# Mutating a minibinder against a putative pterin-4-alpha-carbinolamine dehydratase

The target is a putative pterin-4-alpha-carbinolamine dehydratase from Bacteroidota.

Target sequence: MTISALNTDRITNYKPKTKHPKTMWEEQDNQLIRTFSFADFSEAFAFMTRVALIAEKMDHHPWWSNVYNEVVIKLSTHDAGNKVTDKDHALAAEIDKLMSK

Starting binder: QSKDFKFNFKIDGKEKEYSAEEFLKALIKYAKKQGEDLTLEKLLELIEEMMKENPPNEYEKFKEALKQ

Predicted structure:
């Protein structure tokens, strides 16, 4: 199988999510945390670009990191004492819309 | 200088190698400082300048991913 020549859509041997999927937001340490995985850097970066625009429109920004095809997003509200607020849930919901189409 | 325009950008007086998240933050801050409307199209134009020195396939993949 030649990975460089294929869009992942052409391979229907789709596995279920991992045993302990990190596909939903987890609340930990007064943060909403979710890890996103993509086929390559281009797709991860495109996702981050859309999130950045959403965050600017909402004036509420994530703490995040990217390594190649993975993006980790952490949401909390500093001005509310570093805890999860409705702003965090609203941003999480907008981000989820990017994944569901 | 055009040869400073790889991943080592000079944005708002700071020249460094940027991570993806640092780059987006700096790029958006720069666009807002210049009075640009912050739209996907404007960000694409700025990112396209960066991507000229990368393989064209990466840019086309990026554009396709954004059509979502």
């Amino acid at each position: 199988m030649t990975i460089s020549a294929l869009n992942t859509d052409r391979i229907t041997n789709y596995k279920p999510k991992t045993k302990h999927p990190k596909t939903m937001w987890e609340e930990q340490d007064n943060q909403l945390i979710r890890t996103f995985s993509f086929a390559d850097f281009s797709e991860a970066f495109a996702f981050m670009t859309r999130v950045a625009l959403i965050a600017e429109k909402m004036d509420h920004h994530p703490w995040w990191s990217n390594v190649y095809n993975e993006v980790v997003i952490k949401l909390s509200t500093h001005d509310a004492g570093n805890k999860v607020t409705d702003k965090d849930h609203a941003l999480a919901a907008e981000i989820d819309k990017l994944m569901s189409k | 200088q055009s040869k400073d325009f790889k991943f080592n950008f000079k944005i708002d007086g700071k020249e460094k190698e940027y991570s993806a998240e640092e780059f987006l933050k700096a790029l958006i801050k720069y666009a807002k400082k210049q009075g640009e409307d912050l739209t996907l199209e404007k960000l694409l134009e700025l990112i396209e300048e960066m991507m000229k020195e990368n393989p064209p396939n990466e840019y086309e993949k990026f554009k396709e991913a954004l059509k979502q």

All structures and outcomes here are computed rather than measured.

## Trial 1

Would the A65L/Q68R variant be preferred over the starting design for engaging the target?

Result: No; neither is predicted to bind better. In helix 3, binder Leu65 extends alanine's contact with target Glu43 to Ser42 and Ala46, adding a backbone hydrogen bond to Arg50. The binder's terminal Arg68 only grazes Arg50 and loses glutamine's hydrogen bond to target Lys101. Gains and losses may cancel. The starting design remains the current lead.

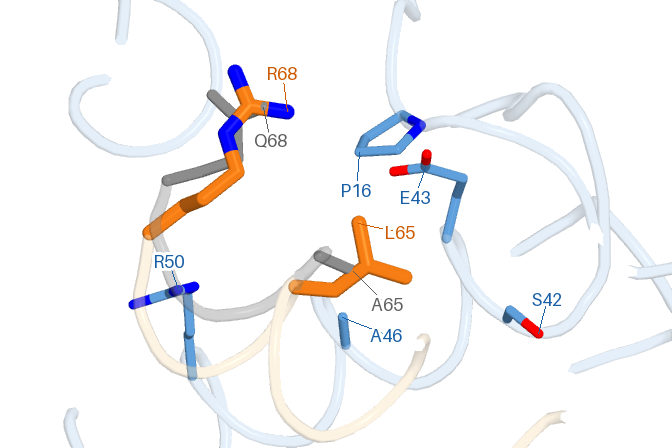
A65L/Q68R near target Ser42, Glu43, Ala46 and Arg50, with old side chains gray, new ones orange and target residues blue. Only one of the repeated predictions is pictured each time, with dashes for its possible hydrogen bonds; a bond that most other predictions lack is treated as absent in the text.

## Trial 2

Does predicted binding rise after L40F/Q68W?

Result: No, it falls. In the current lead, Leu40 of helix 2 rests on target Leu53, and binder Gln68 hydrogen-bonds to target Lys101. Bulky rings may fit poorly at either site, but the variant has no reliable modelled placement to show which.

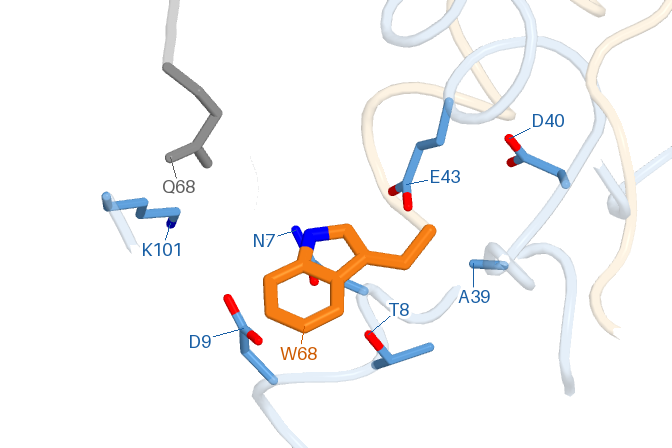
Q68W overlaid on the current lead's pose, near target Asp40, Glu43 and Lys101.

## Trial 3

Is E21P/L44I/L66I predicted to give a better, worse or equivalent binder?

Result: A better one, which becomes the current lead. In helix 1, binder Pro21 keeps glutamate's contact with target Trp64 and adds Met48, plausibly suiting this nonpolar patch better than a charge. Binder Ile66 retains leucine's contacts with target Ala46 and Arg50, and binder Ile44 makes no lasting contact. Binder Leu40 also reaches Arg50 now. No single mutation can be credited.

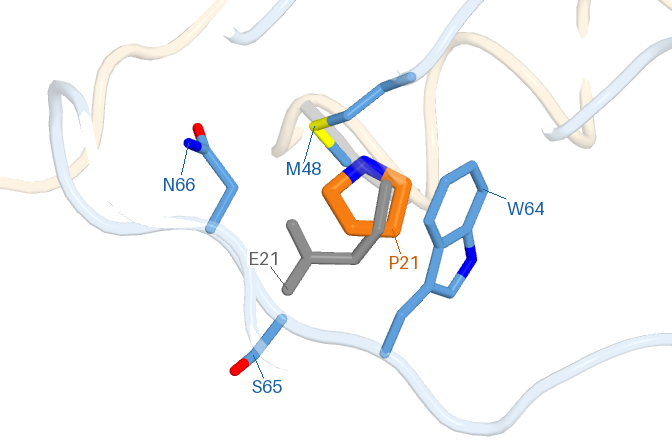
E21P beside target Met48 and Trp64.

## Trial 4

Is F5M/E36I/I47V predicted to improve on the current lead?

Result: No, it is a large step backward, with no dependable bound model. In the current lead, loop residue Phe5 meets target Phe41, helix 2 residue Ile47 meets target Phe45, and binder Glu36 has no stable partner. The mutations could weaken nonpolar packing or disturb the binder's fold, but their effects cannot be separated here.

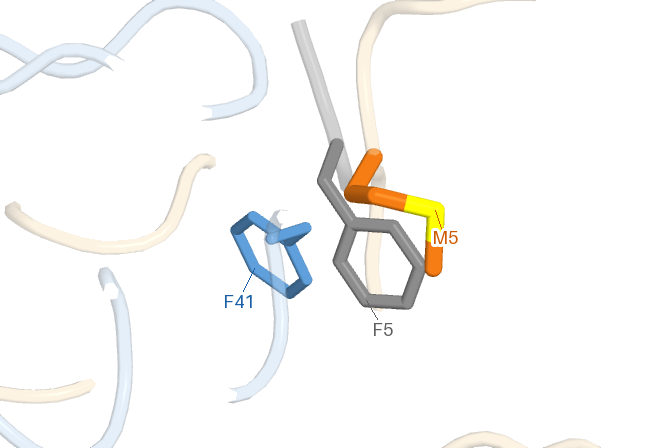
F5M beside target Phe41.

## Trial 5

Would K3Y/D4N/M50I be preferred over the current lead?

Result: No; predicted binding is about the same. In the binder's N-terminal loop, Tyr3 gains contact with target Tyr68, while Asn4 skims target Asn66 and Val67 as aspartate does. Binder position 50 has no regular contact either way. Binder Leu40 loses target Leu53, perhaps offsetting the aromatic gain. The mutations are dropped.

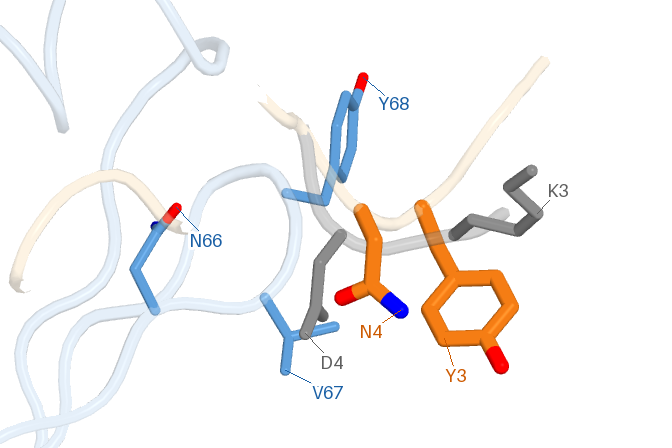
K3Y/D4N beside target Asn66, Val67 and Tyr68.

## Trial 6

Does modelled binding rise after I28W/L38K/I66E?

Result: No, it falls sharply, and the binder cannot be placed with confidence. In the current lead, Ile28 lies against target Ala52 and Glu56, Leu38 brushes target Leu53, Glu56 and Lys57, and Ile66 covers target Ala46. A large ring and two charges probably suit this helical face less well than aliphatic side chains.

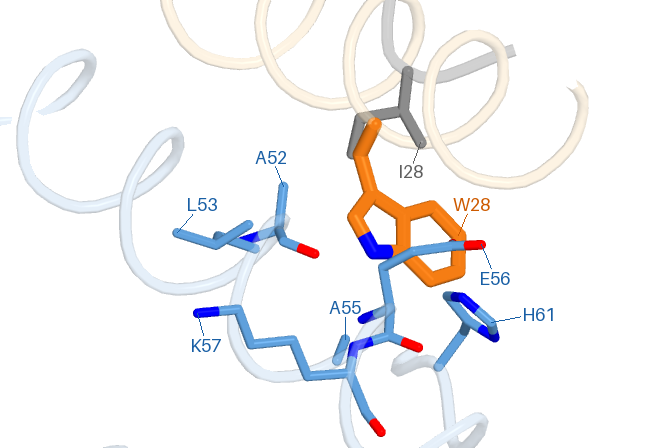
I28W overlaid on the current lead's pose, near target Ala52, Leu53 and Glu56.

## Trial 7

How does L24Y/L40F/F62N compare: better, worse or equivalent?

Result: A far worse predicted binder, with no trustworthy pose. Binder Leu24, in helix 1, sits among target Phe45, Met48, Thr49, Ala52 and Trp64, where tyrosine may be too large. Asparagine removes the binder's Phe62 ring from target Phe45 and Ala46. L40F also features in trial 2's decline, so any of the three could contribute.

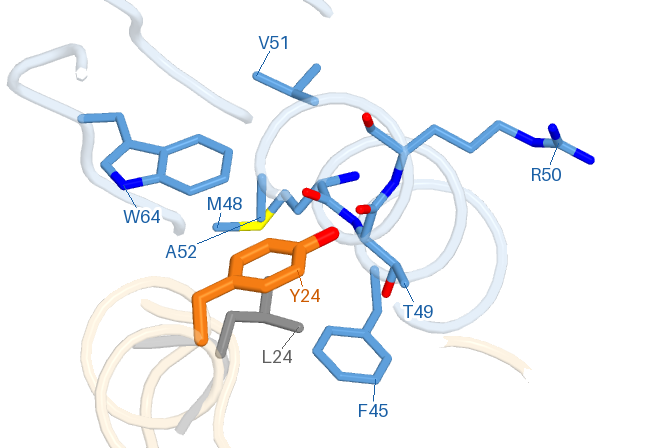
L24Y overlaid on the current lead's pose, among target Phe45, Met48, Thr49, Ala52 and Trp64.

## Trial 8

Is S2P/F5M expected to be an improvement on the current lead?

Result: No, it is roughly equal and is not kept. Binder Pro2 gains a contact with target Tyr68, and binder Met5 takes over phenylalanine's contact with target Phe41. Flexible, nonpolar methionine appears acceptable here, which points toward E36I or I47V as the trouble in trial 4.

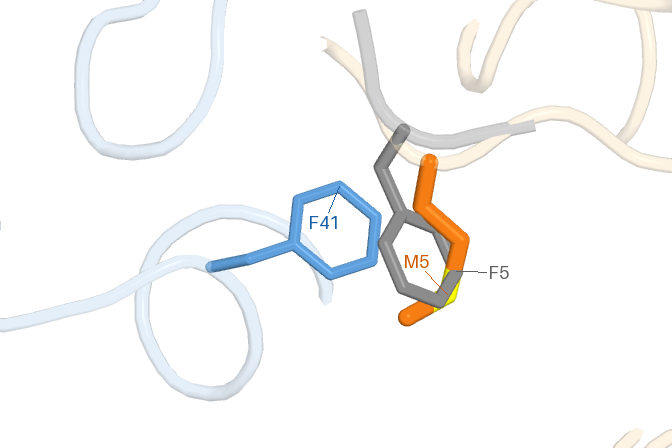
F5M next to target Phe41.

## Trial 9

Would F23K/F62E be favored over the current lead?

Result: No, the current lead is predicted to bind far better. Its Phe23 and Phe62 converge on target Phe45 from helices 1 and 3, with Phe62 also touching target Ala46. The variant finds no convincing placement, plausibly because burying charges against a nonpolar ring is costly.

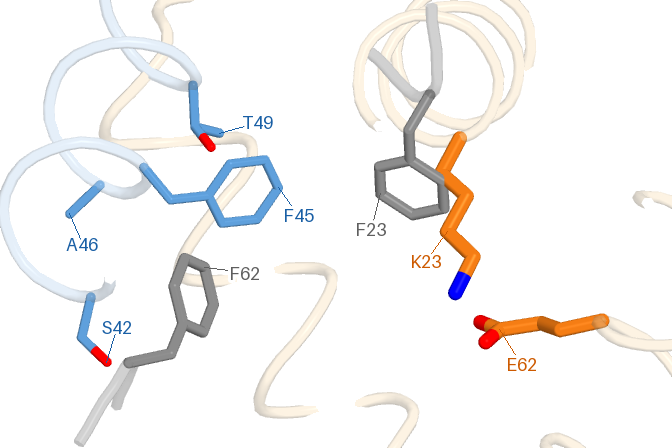
F23K/F62E overlaid on the current lead's pose, near target Phe45 and Ala46.

## Trial 10

Is binding expected to rise after P21S/A65E?

Result: No, it is predicted to fall steeply, leaving the pose uncertain. Binder Pro21 contacts target Met48 and Trp64, to which serine offers little nonpolar surface. Binder Ala65 lies against target Glu43, so glutamate there could bring like charges together. Either or both may matter.

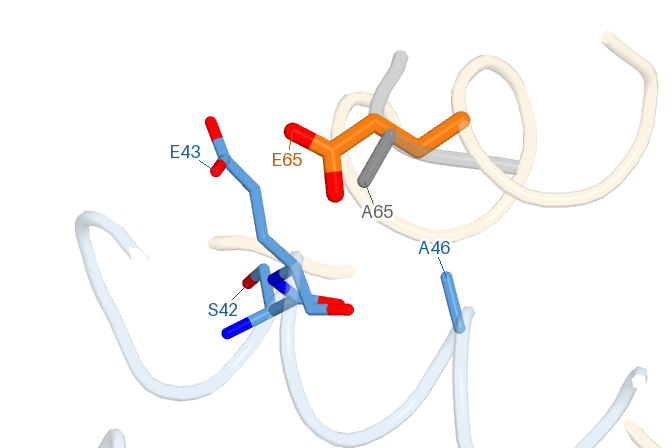
A65E near target Ser42, Glu43 and Ala46.

## Trial 11

Does D4N/F5M/F9A make a better, worse or equivalent predicted binder?

Result: A better one, and the mutations carry forward. Binder Asn4 adds a light touch on target Tyr68 to those on Asn66 and Val67, while binder Met5 stays on target Phe41. Position 9, in the binder's first strand, has no persistent contact either way, and binder Lys61 loses its salt bridge to target Asp40. These contacts do not explain the gain.

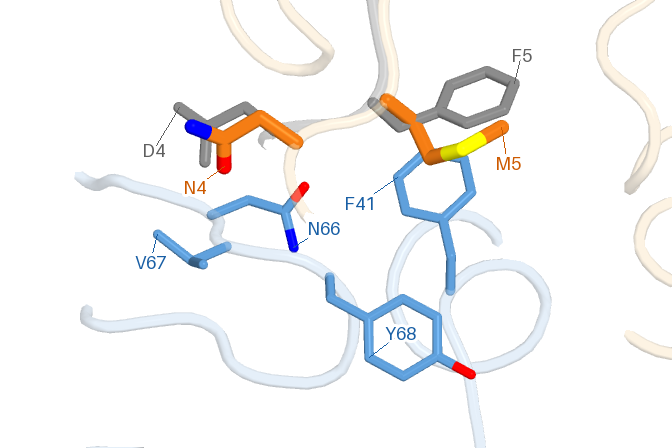
D4N/F5M near target Phe41, Asn66, Val67 and Tyr68.

## Trial 12

Is E58Q/A65G predicted to be an advance on the current lead?

Result: No, a step backward. Binder loop residue Glu58, although near the like charge of target Asp40, contacts Phe41 and hydrogen-bonds to Ser42; glutamine keeps none of this. Binder Gly65 only skims target Ser42 and Glu43, and binder Phe62 and Ile66 lose contacts too. Glycine's flexibility may loosen helix 3.

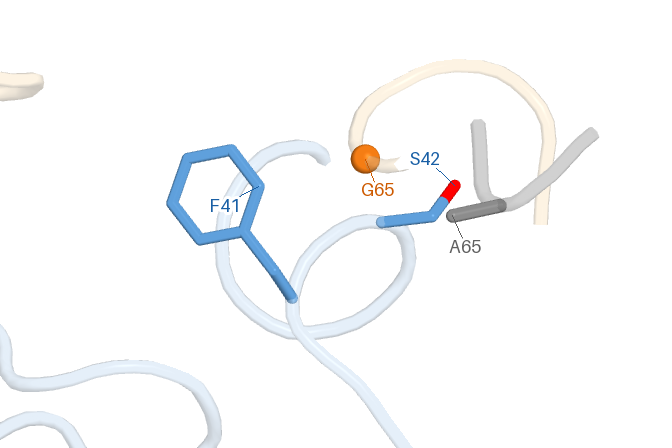
A65G near target Phe41 and Ser42.

## Trial 13

Would E48M/N57K be preferred over the current lead?

Result: Yes, it is predicted to bind better and becomes the current lead. Neither binder position, 48 in helix 2 or 57 in a loop, holds a target contact before or after. Elsewhere, salt bridges form from binder Glu41 to target Arg10 and from binder Lys61 to target Asp40. The benefit seems indirect, by a route the contacts do not reveal.

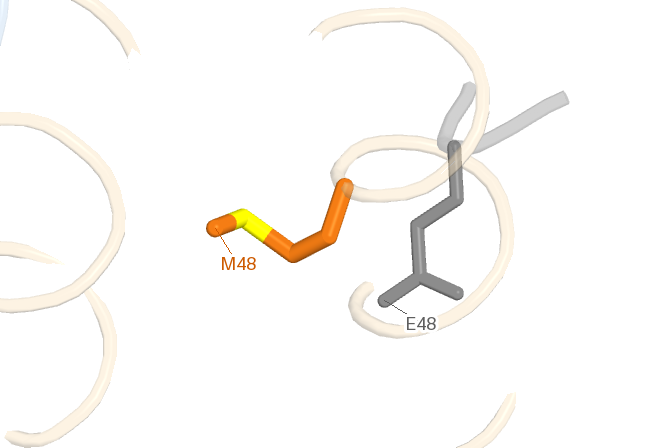
E48M, with no target residue close enough to be drawn.

## Trial 14

Does computed binding rise after M5F/F23L/I47V?

Result: No, it falls. Binder position 5 still meets target Phe41, but binder Leu23 scarcely reaches target Phe45, and binder Val47 keeps Phe45 while losing target Thr49. The salt bridge to target Arg10 also disappears. The smaller side chains at 23 and 47 probably leave the central interface underfilled.

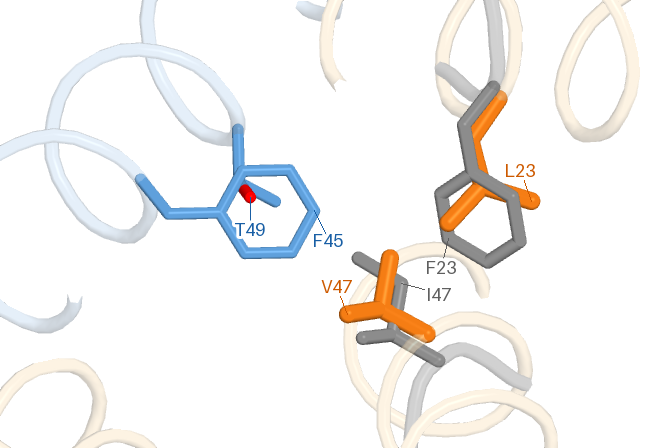
F23L/I47V beside target Phe45 and Thr49.

## Trial 15

Is K3Y/F23L better, worse or equivalent?

Result: A worse predicted binder. Binder Tyr3 contacts target Tyr14 and Val67 in place of lysine's backbone-to-backbone hydrogen bond with target Tyr68. Binder Leu23 again hardly meets target Phase45. The pose shifts, adding contacts with target Met1, Ile3 and Leu6 but breaking the Arg10 salt bridge. F23L is a repeat suspect, though it is not isolated.

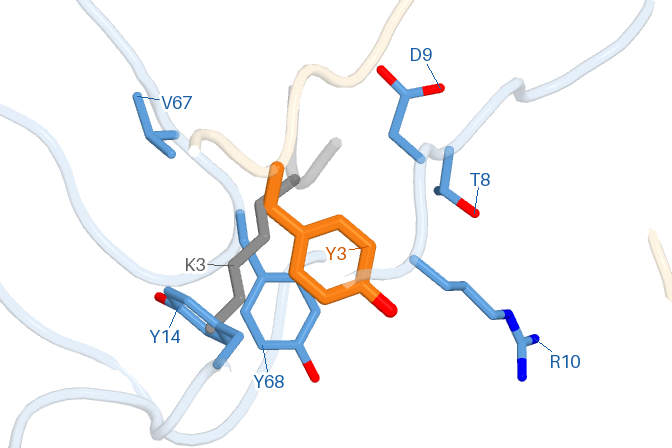
K3Y near target Arg10, Tyr14, Val67 and Tyr68.

## Trial 16

Is L24N/A31H/L38S predicted to improve on the current lead?

Result: No, it is a major step backward, without a credible bound arrangement. Asparagine puts a polar amide where binder Leu24 fills the largely nonpolar site around target Phe45, Met48 and Trp64. Serine removes the binder's Leu38 side chain from target Met1 and Leu53, while binder Ala31 has only a glancing contact with Met1. Lost hydrophobic packing is a likely cause.

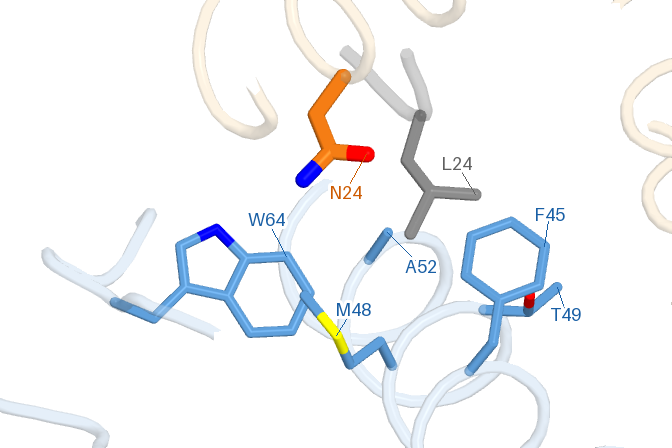
L24N overlaid on the current lead's pose, among target Phe45, Met48, Thr49, Ala52 and Trp64.

## Trial 17

Would P21V/F62L be favored over the current lead?

Result: Yes, it is predicted to bind better and takes over as the current lead. Binder Leu62 keeps target Phe45 and adds Phe41 and Ser42, with a backbone hydrogen bond to the serine. Binder Val21 retains target Trp64 but loses Met48. Hydrogen bonds appear from binder Asn4 to target Tyr68's backbone and from binder Lys67's backbone to target Arg10, although binder Leu24 and Ala65 lose target Trp64 and Glu43, respectively. Leucine may seat helix 3 better, but the mutations are not tested separately.

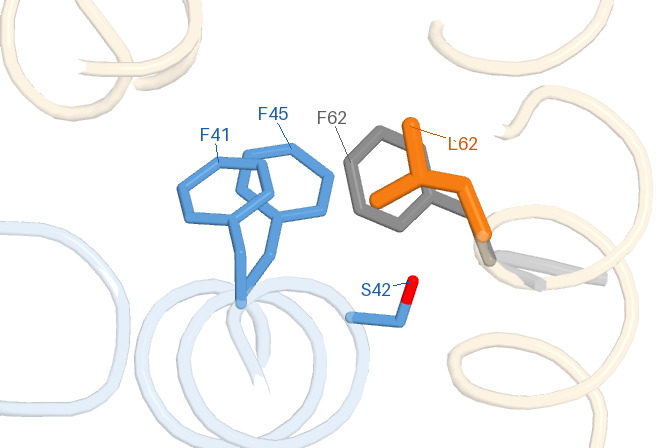
F62L beside target Phe41, Ser42 and Phe45.

## Trial 18

Does predicted binding rise after K3Y/V21P?

Result: No, it falls, and the current lead stands. Binder Tyr3 leans on target Tyr68, which lysine only brushes, and binder Pro21 trades target Trp64 for Met48. Binder Ala65 regains target Glu43, but binder Lys67 loses its hydrogen bond to target Arg10. The losses may outweigh the gains, though neither mutation can be singled out.

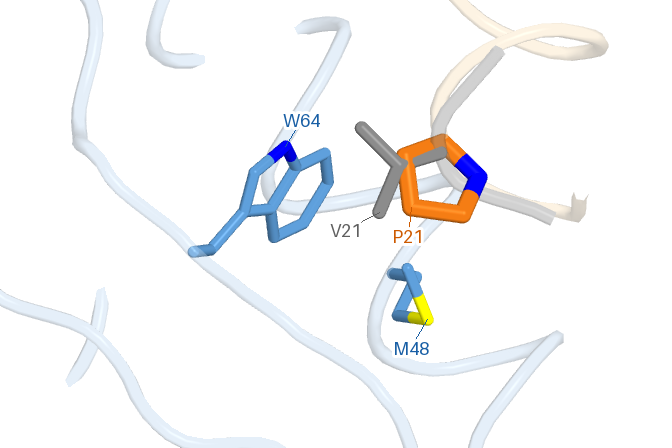
V21P beside target Met48 and Trp64.

## The final design

The best design comes from trial 17 and is predicted to bind far better than the start. It carries D4N/F5M/F9A/E21V/L44I/E48M/N57K/F62L/L66I.

Final sequence: QSKNMKFNAKIDGKEKEYSAVEFLKALIKYAKKQGEDLTLEKLIELIMEMMKENPPKEYEKLKEAIKQ

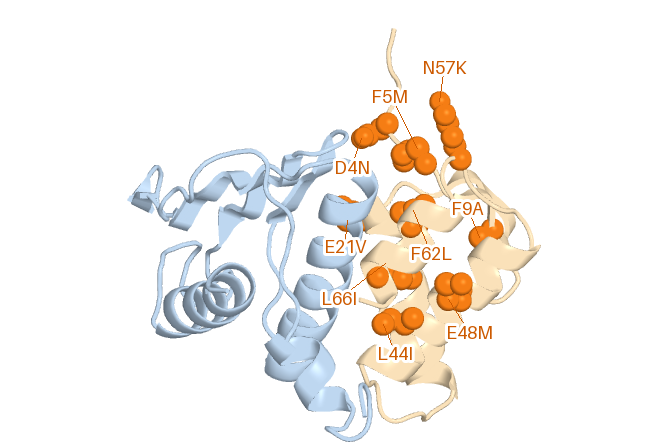
The final complex, with the target pale blue, the binder pale orange and side chains that differ from the start as orange spheres.

## What this target wants

The predictions favor close nonpolar packing along the target helix from Phe41 to Leu53, centered on Phe45. Since mutations come in groups, preferences at single positions are inferences. On the binder, the favored set is aromatic Phe23, leucine at 24, 38 and 40, isoleucine at 28, 47 and 66, and a hydrophobe at 62, leucine in the best design. A compact nonpolar residue at binder position 21 suits target Trp64, and methionine or phenylalanine at 5 covers target Phe41.

Around this core, the favored design forms salt bridges from binder Lys32, Glu41 and Lys61 to target Glu56, Arg10 and Asp40, respectively. It also hydrogen-bonds to the target backbone through binder Asn4 and retains its own Glu58 and Ala65.

The predictions disfavor variants that put charged or polar side chains at binder positions 23, 24, 38, 62 or 66, large rings at 24, 28 or 40, smaller side chains at 23 or 47, or glutamate or glycine at 65.